Designing a nanobody against the bacterial UPF0235 protein HT051_01075

Target sequence: MLAVRLTPKSSRDGVDGAELHGEETYLKARVRALPSEGAANKALEKLIAKWLRVPGSSVSVAQGGKSRLKQVKIDGDPEELASKIEALLAS

Starting nanobody, numbered sequentially like the target: EVQLVESGGGVVQPGGSLRLSCVASRIFSPVLFMAWYRQTPGNQRDWLATIDVGGSAKYADSVKGRFTVSRDNAKNTVYLQMNSLRPEDTALYYCRDALLQYWGQGTLVTVSS

Predicted starting complex, target first:
Amino acid sequence: MLAVRLTPKSSRDGVDGAELHGEETYLKARVRALPSEGAANKALEKLIAKWLRVPGSSVSVAQGGKSRLKQVKIDGDPEELASKIEALLAS
Amino acid sequence: EVQLVESGGGVVQPGGSLRLSCVASRIFSPVLFMAWYRQTPGNQRDWLATIDVGGSAKYADSVKGRFTVSRDNAKNTVYLQMNSLRPEDTALYYCRDALLQYWGQGTLVTVSS
Repeated sequence: MLAVRLTPKSSRDGVDGAELHGEETYLKARVRALPSEGAANKALEKLIAKWLRVPGSSVSVAQGGKSRLKQVKIDGDPEELASKIEALLAS
Repeated sequence: EVQLVESGGGVVQPGGSLRLSCVASRIFSPVLFMAWYRQTPGNQRDWLATIDVGGSAKYADSVKGRFTVSRDNAKNTVYLQMNSLRPEDTALYYCRDALLQYWGQGTLVTVSS
């Protein structure tokens, strides 16, 4: 599970890095899609899949459907995914 | 599988000190955000501190000034230095990859006279 704070109706799709805010840590992401429940969530799934170079079907919004703070499930090898995410964010 | 392994727990008298370690294995990059939590029986896990890969840390008010987090990125290890320990610090202590939300198994700290 990956915690994501999503900004919909943005001028671009992108991952803005990770942030520690208070007790919470999350990935910051923005999408062009409107904030309608299904559209923004589907756009986030596509963005994360592209960012990690994994199949779109392996990425789903599991929790926080209407909330800006999402829990995103990513299917695959946990060790490979964890190392890839940490490396991408450290660069 | 990803493993976070805590160590260094034990029994210590009030006013004493203890240093915990958390080693991240099977992750080949330094963990970007590592957090410490603690849990007493029947309660939720309480957040204590989070340290980023650059060594900058934030602390819960309850431990600020007594606990210090540091890290050794070459070993993918994070430390929790606990000073001026009190009986209410008795708990199971966990580390967590805060972004990916993996938990360690915990190490027990008992502060008892």

All structures and binding effects here are computational predictions, not experimental measurements.

Does Phe33Tyr/Ala98Gln affect how the nanobody binds? Phe33, in CDR1, rests against target Ala18, Glu19, Leu20 and Thr25; Ala98, in CDR3, touches target Thr25.

Result: It seems to: predicted binding improves, and this becomes the working design. Both positions keep their packing and add hydrogen bonds to the target backbone, Tyr33 at Leu20 and Gln98 at Glu23. Either bond could help.

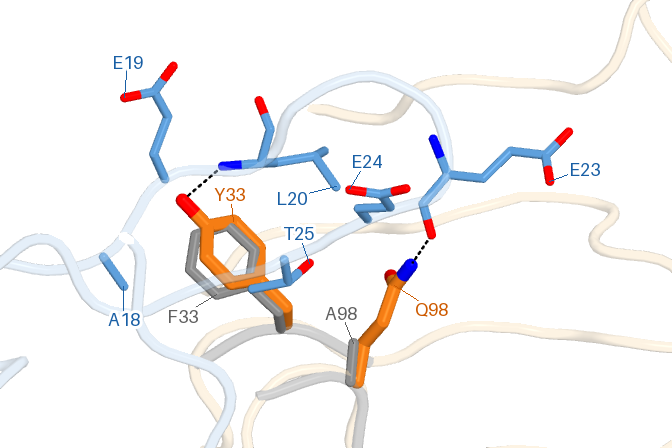
Phe33Tyr/Ala98Gln, with old side chains gray, new ones orange, and target residues including Leu20, Glu23 and Thr25 blue. Each close-up shows one of several predicted models, with close polar atoms joined by dashes; a bond that most other predictions lack is treated as absent in the text.

Would Tyr33Arg/Tyr102Arg be a step backward? Tyr33 packs and hydrogen-bonds around target Leu20, while Tyr102 in CDR3 only grazes target Pro78 and Ala82.

Result: Yes, predicted binding worsens sharply, with no reliable pose. Arginine may be a poor substitute for a flat ring against target Ala18 and Leu20, though either edit could be responsible.

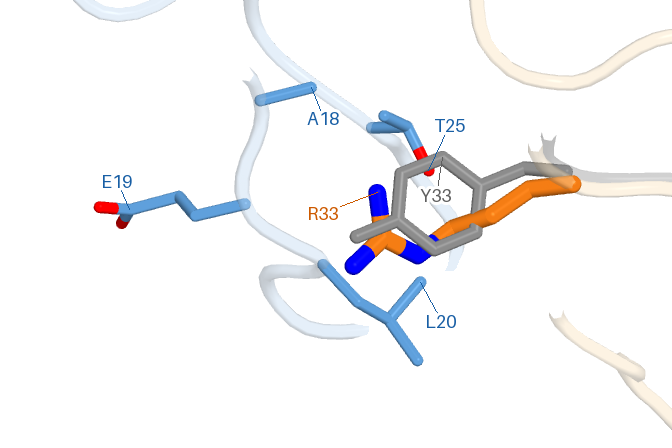
Tyr33Arg beside target Ala18, Glu19, Leu20 and Thr25.

Does Arg26Gln/Tyr102Ile compromise binding? Arg26 in CDR1 forms a salt bridge with target Glu79, and Tyr102 sits at the interface's edge.

Result: Yes, modelled binding is compromised. Gln26 still touches target Glu79 but lacks the charge to pair with it, while Ile102 makes no lasting contact. The lost bridge is a plausible cause, although binder Arg96 gains one with target Glu24.

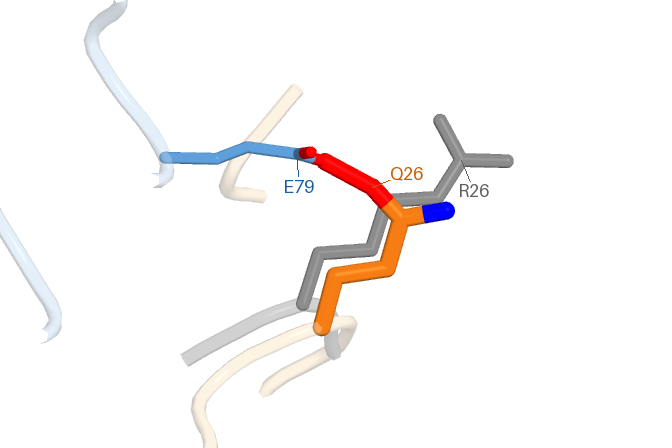
Arg26Gln beside target Glu79.

After Leu32Tyr/Gln98Lys, how well does the nanobody bind? Leu32 in CDR1 packs against target Leu89, and its backbone hydrogen-bonds to target Glu86. Gln98 contacts target Glu23 and Thr25.

Result: Far less well, by prediction, and no convincing complex forms. Tyrosine may crowd the target helix, or lysine may fail to replace glutamine's hydrogen bonding.

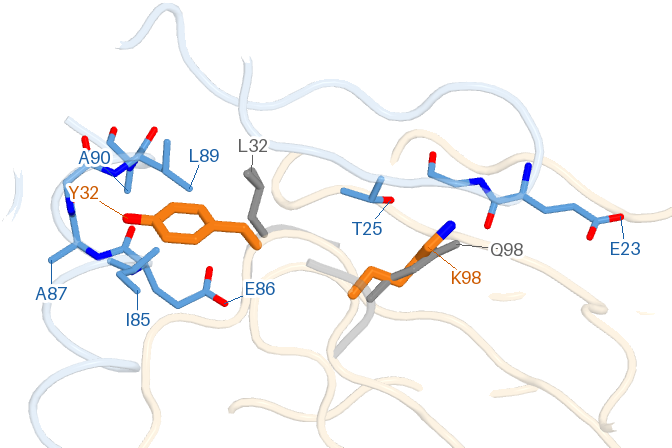
Leu32Tyr/Gln98Lys overlaid on the earlier pose, near target Glu23, Thr25, Glu86 and Leu89.

Does Leu32Phe/Gln98Glu make a difference? Again, Leu32 meets the target helix at Leu89, and Gln98 bonds to the backbone of target Glu23.

Result: It seems to: predicted binding weakens greatly, leaving the pose uncertain. Phenylalanine is hydrophobic but bulkier than leucine. Glutamate keeps glutamine's shape but cannot donate a hydrogen bond, and brings negative charge toward an acidic loop.

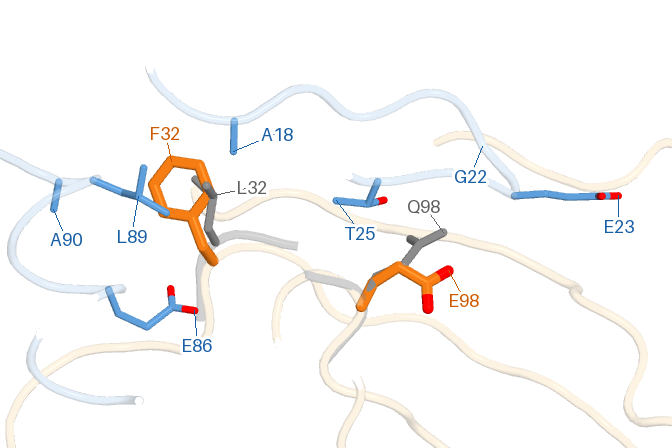
Leu32Phe/Gln98Glu near target Glu23, Thr25, Glu86 and Leu89.

Would Leu32Glu/Tyr102Thr set the nanobody back? Leu32 contacts target Glu86 and Leu89; Tyr102 brushes target Pro78 and Ala82.

Result: Yes, computed binding is much worse, without a dependable pose. An acid at 32 would plausibly repel target Glu86 and pack poorly on Leu89, though Thr102 may contribute.

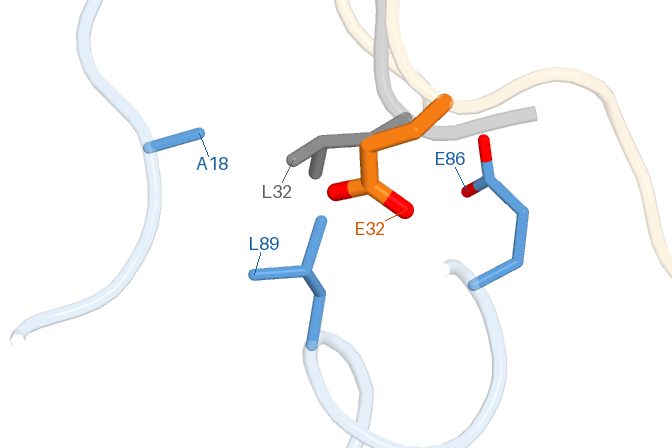
Leu32Glu beside target Ala18, Glu86 and Leu89.

Is binding compromised by Tyr33Phe/Gln101Gly? Tyr33 hydrogen-bonds to the backbone of target Leu20, and Gln101 in CDR3 bonds to target Gln71 and the Met1 backbone.

Result: No, predicted binding is about the same, and the working design stays. Phe33 preserves the ring's packing, while the hydrogen bonds at both positions disappear. They appear dispensable here, hinting that Gln98 mattered more in the first design.

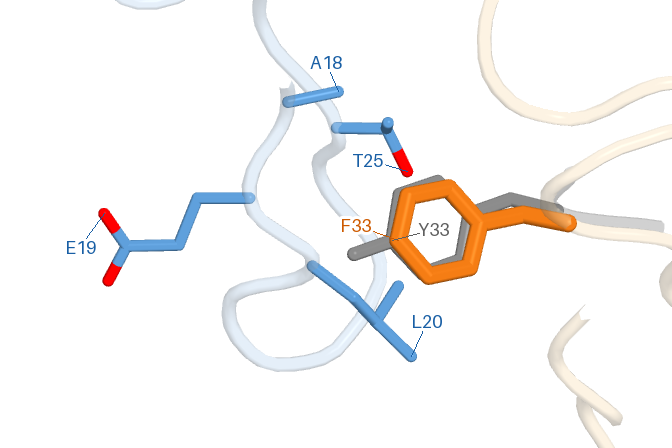
Tyr33Phe against target Ala18, Glu19, Leu20 and Thr25.

How well does the nanobody bind after Leu32Asn/Gln98Val? Leu32 offers a nonpolar surface to target Leu89, and Gln98 an amide to the backbone of target Glu23.

Result: Much less well in the model, which finds no trustworthy pose. Asparagine gives up hydrophobic packing, and valine's side chain cannot hydrogen-bond; either loss might account for it.

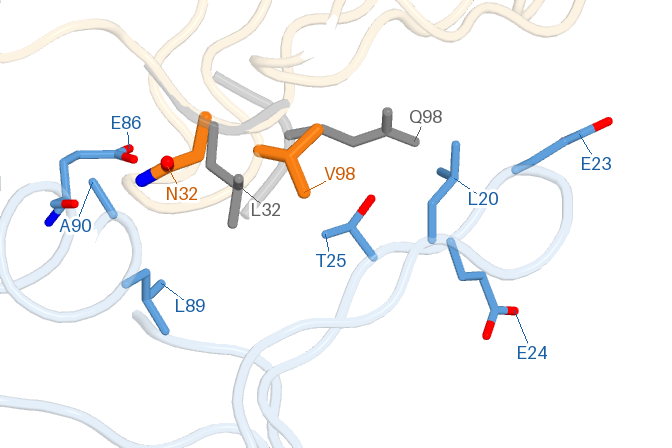
Leu32Asn/Gln98Val overlaid on the earlier pose, near target Glu23, Thr25, Glu86 and Leu89.

Does Thr50Ala/Leu100Ala affect binding? Thr50 in CDR2 touches target Leu20, and Leu100 in CDR3 lies against the target helix at Ala82, Ile85 and Glu86.

Result: It seems to: predicted binding drops steeply, and no clear pose emerges. Both side chains shrink, probably leaving gaps against nonpolar surfaces.

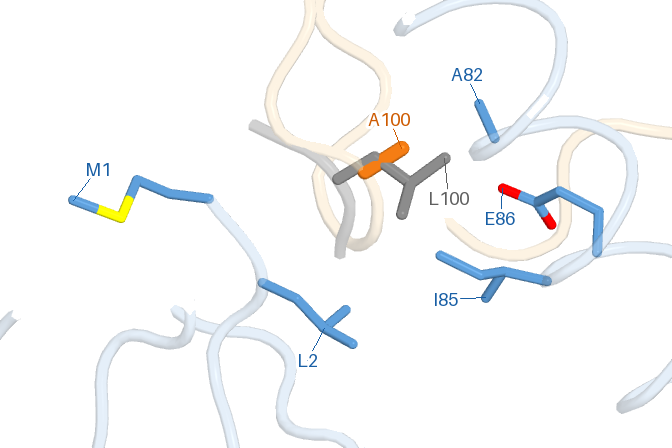
Leu100Ala near target Leu2, Ala82, Ile85 and Glu86.

Would Ile27Thr/Leu99Tyr be a step backward? Ile27 in CDR1 packs against target Ala82 and Glu86, and Leu99 in CDR3 against target Leu2, Thr25 and Tyr26.

Result: Yes, a large one by prediction, with the placement unresolved. Tyrosine may not fit where leucine nestles against the target strands, and threonine offers the helix less nonpolar surface.

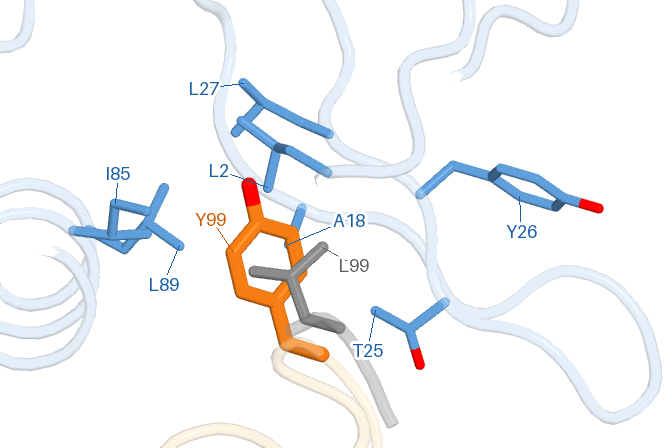
Leu99Tyr among target Leu2, Thr25, Tyr26 and Leu27.

Does Leu99Gly/Gln101Glu compromise binding? Leu99 sits against the target strands, while Gln101 hydrogen-bonds to target Met1 and Gln71.

Result: Yes, severely in the prediction, which yields no credible complex. Since Gln101 was removed earlier without apparent cost, losing the leucine is the likelier cause, though the new charge could also hurt.

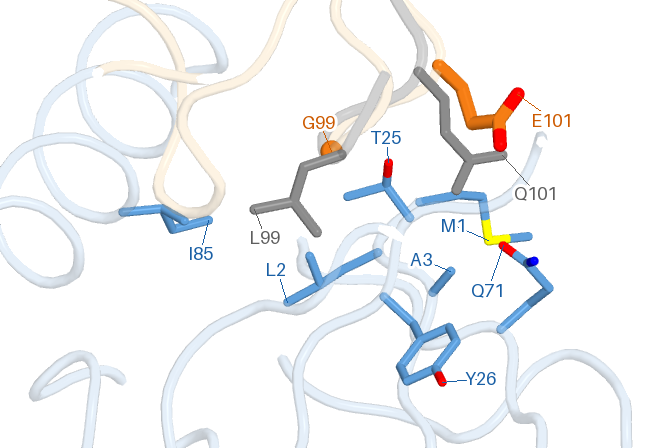
Leu99Gly/Gln101Glu overlaid on the earlier pose, near target Met1, Leu2, Tyr26 and Gln71.

After Val53Ile/Asp97Glu, how well does the nanobody bind? Val53 in CDR2 has no stable target contact, and Asp97 in CDR3 lies near the similarly charged target Glu86.

Result: Better than before, by prediction, making this the working design. Ile53 reaches target Leu89, while Glu97 no longer sits persistently near target Glu86. Added packing, eased repulsion or both may explain the gain. Binder Tyr37 also gains a hydrogen bond to target Glu24, and CDR1 rearranges its helix contacts.

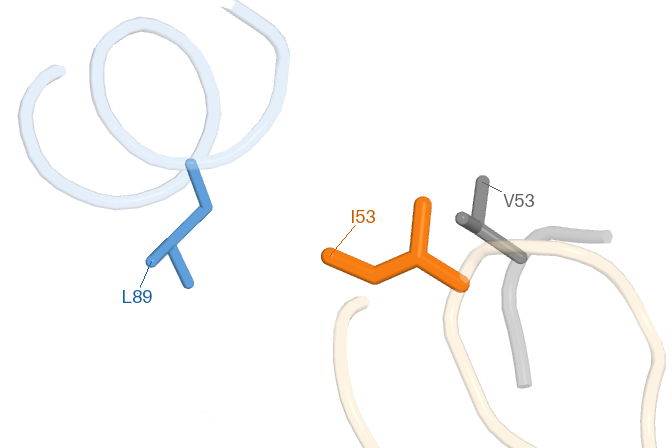
Val53Ile beside target Leu89.

Does Thr50Tyr/Leu100Asn change binding? Thr50 touches target Leu20, and Leu100 now packs against target Leu2, Ala82 and Ile85.

Result: It seems to: modelled binding is far weaker, with no settled pose. Asparagine suits that nonpolar patch poorly, and tyrosine may crowd target Leu20. These positions have only changed together, so their effects cannot be separated.

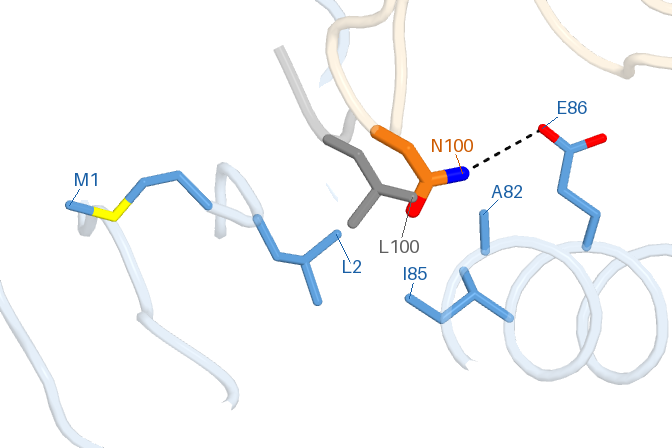
Leu100Asn near target Leu2, Ala82 and Ile85.

Would Gln98Ser/Gln101Gly set binding back? Gln98 now hydrogen-bonds to target Thr25 as well as the Glu23 backbone; Gln101 bonds to target Met1 and Gln71.

Result: Yes, predicted binding worsens greatly, and the pose becomes unreliable. Gly101 was tolerated in an earlier setting, which points toward position 98. Serine is polar but probably too short to replace glutamine.

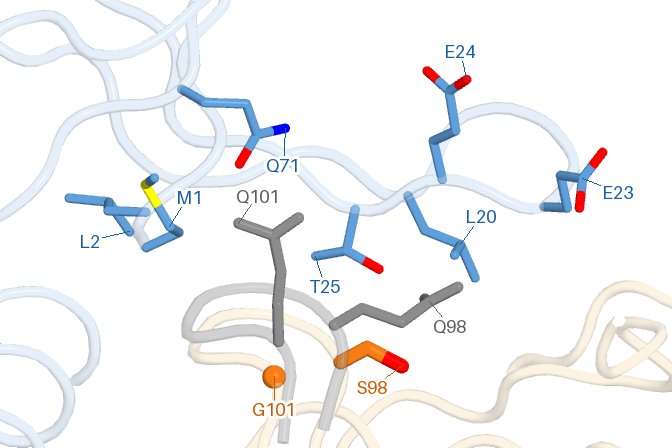
Gln98Ser/Gln101Gly near target Met1, Glu23, Thr25 and Gln71.

Does Phe28Asn/Ser29Val compromise binding? In CDR1, Phe28 rests on target Ala82, and Ser29 makes only glancing contact with target Glu86.

Result: No, it strengthens predicted binding and becomes the working design. Asn28 skims target Ser83, Val29 packs against target Glu79, and binder Arg26 gains a salt bridge to target Asp77. The loop may sit better as a whole.

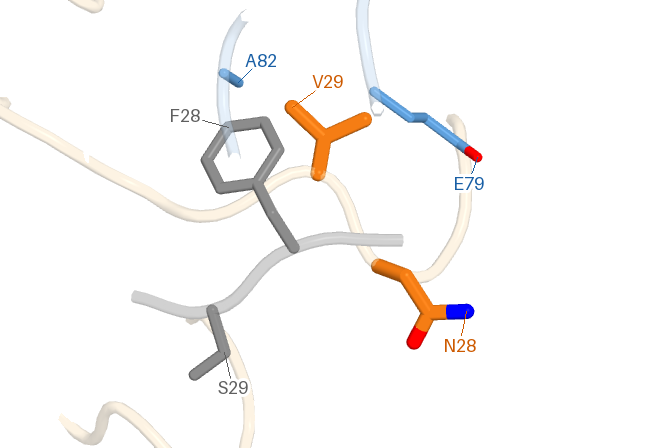
Phe28Asn/Ser29Val near target Glu79 and Ala82, with the old binder overlaid on the new pose.

How well does the nanobody bind after Val31Lys/Lys58Leu? Val31 in CDR1 grazes target Glu86, while Lys58 in CDR2 lies against target Leu20.

Result: Less well than before, by prediction. Leu58 leaves target Leu20 and only brushes Gly22. Lys31 and binder Asn28 engage target Glu86, but binder Arg26 loses its bridge to target Asp77. Either lost contact might contribute.

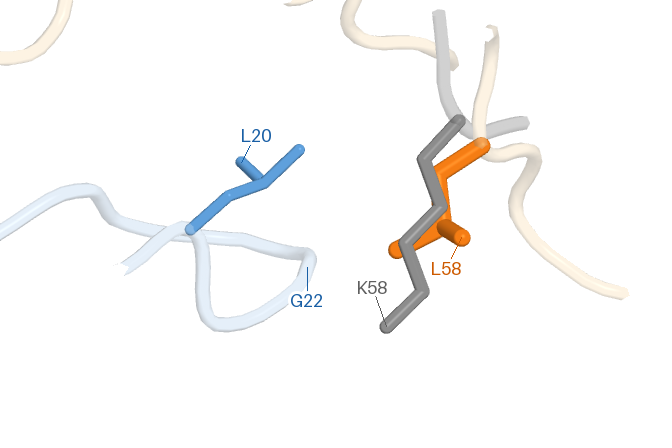
Lys58Leu near target Leu20 and Gly22.

Does Ile27Pro/Lys58Leu affect binding? Ile27 by now has no lasting target contact, and Lys58 packs against target Leu20.

Result: It seems to: computed binding weakens. Pro27 stays off the target and Leu58 keeps the Leu20 contact, so lost packing at 58 cannot explain both declines. Binder Tyr37 loses its bond to target Glu24, but the contacts give no clear cause.

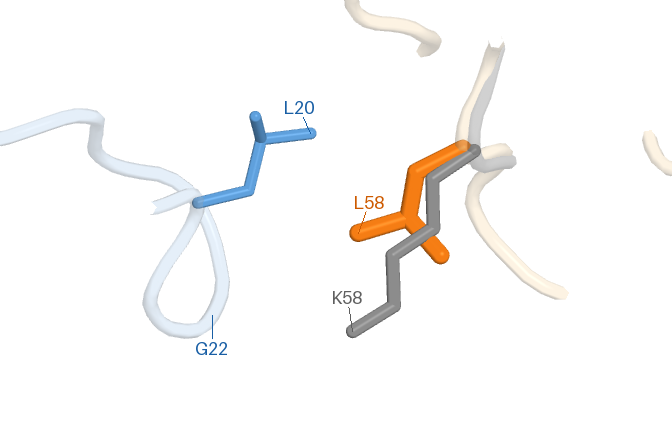
Lys58Leu shown with target Leu20 and Gly22.

Would Val31Lys/Ser56Asn be a step backward? Val31 lightly touches target Glu86, and Ser56 in CDR2 makes no consistent contact.

Result: No, predicted binding more or less stands still, and the working design is kept. Asn56 stays off the target. Lys31 packs against target Glu86, and the bridge from binder Arg26 to target Asp77 again disappears. That shift seems tolerable, leaving Lys58Leu the likelier cause of the two preceding declines.

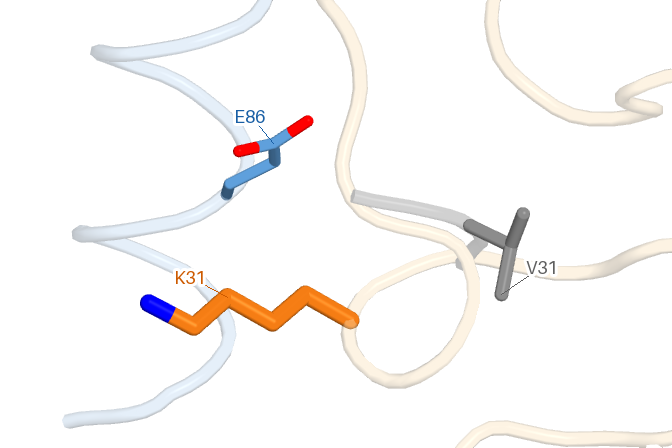
Val31Lys beside target Glu86, with the old binder overlaid on the new pose.

The best design overall carries Phe28Asn/Ser29Val/Phe33Tyr/Val53Ile/Asp97Glu/Ala98Gln. It is predicted to bind far better than the starting nanobody, with moderate confidence in its interface.

Final sequence: EVQLVESGGGVVQPGGSLRLSCVASRINVPVLYMAWYRQTPGNQRDWLATIDIGGSAKYADSVKGRFTVSRDNAKNTVYLQMNSLRPEDTALYYCREQLLQYWGQGTLVTVSS

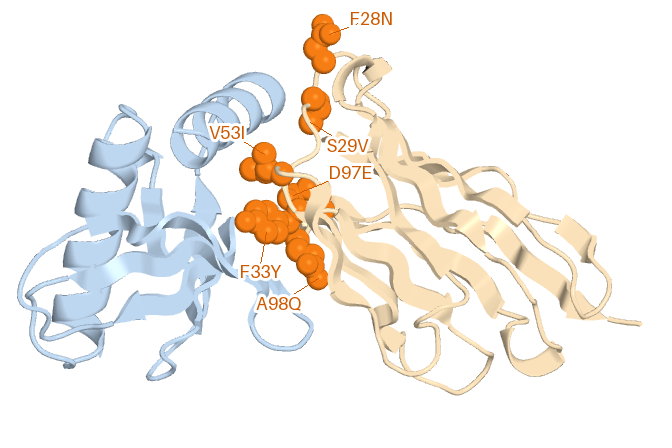
The final complex, with the target pale blue, the binder pale orange and side chains that differ from the start as orange spheres.

What does this target want from a binder? Because edits came in pairs, individual preferences are inferences. The predictions favor leucine at binder positions 32, 99 and 100, covering nonpolar parts of the target helix and strands around Ile85 and Leu2. They also favor an aromatic ring at 33 over target Ala18 and Thr25, and isoleucine at 53 reaching target Leu89.

Around this packing, they favor Gln98 bonding to target Glu23 and Thr25, Arg26 pairing with target Glu79, and keeping Thr50 and Lys58 beside target Leu20. Asn28 with Val29 suits the helix edge, while the hydroxyl of Tyr33 and the side chain of Gln101 look less important. The predictions argue against making those leucines smaller, aromatic or polar, replacing Gln98, or placing negative charge close to target Glu86 or the Glu23 loop.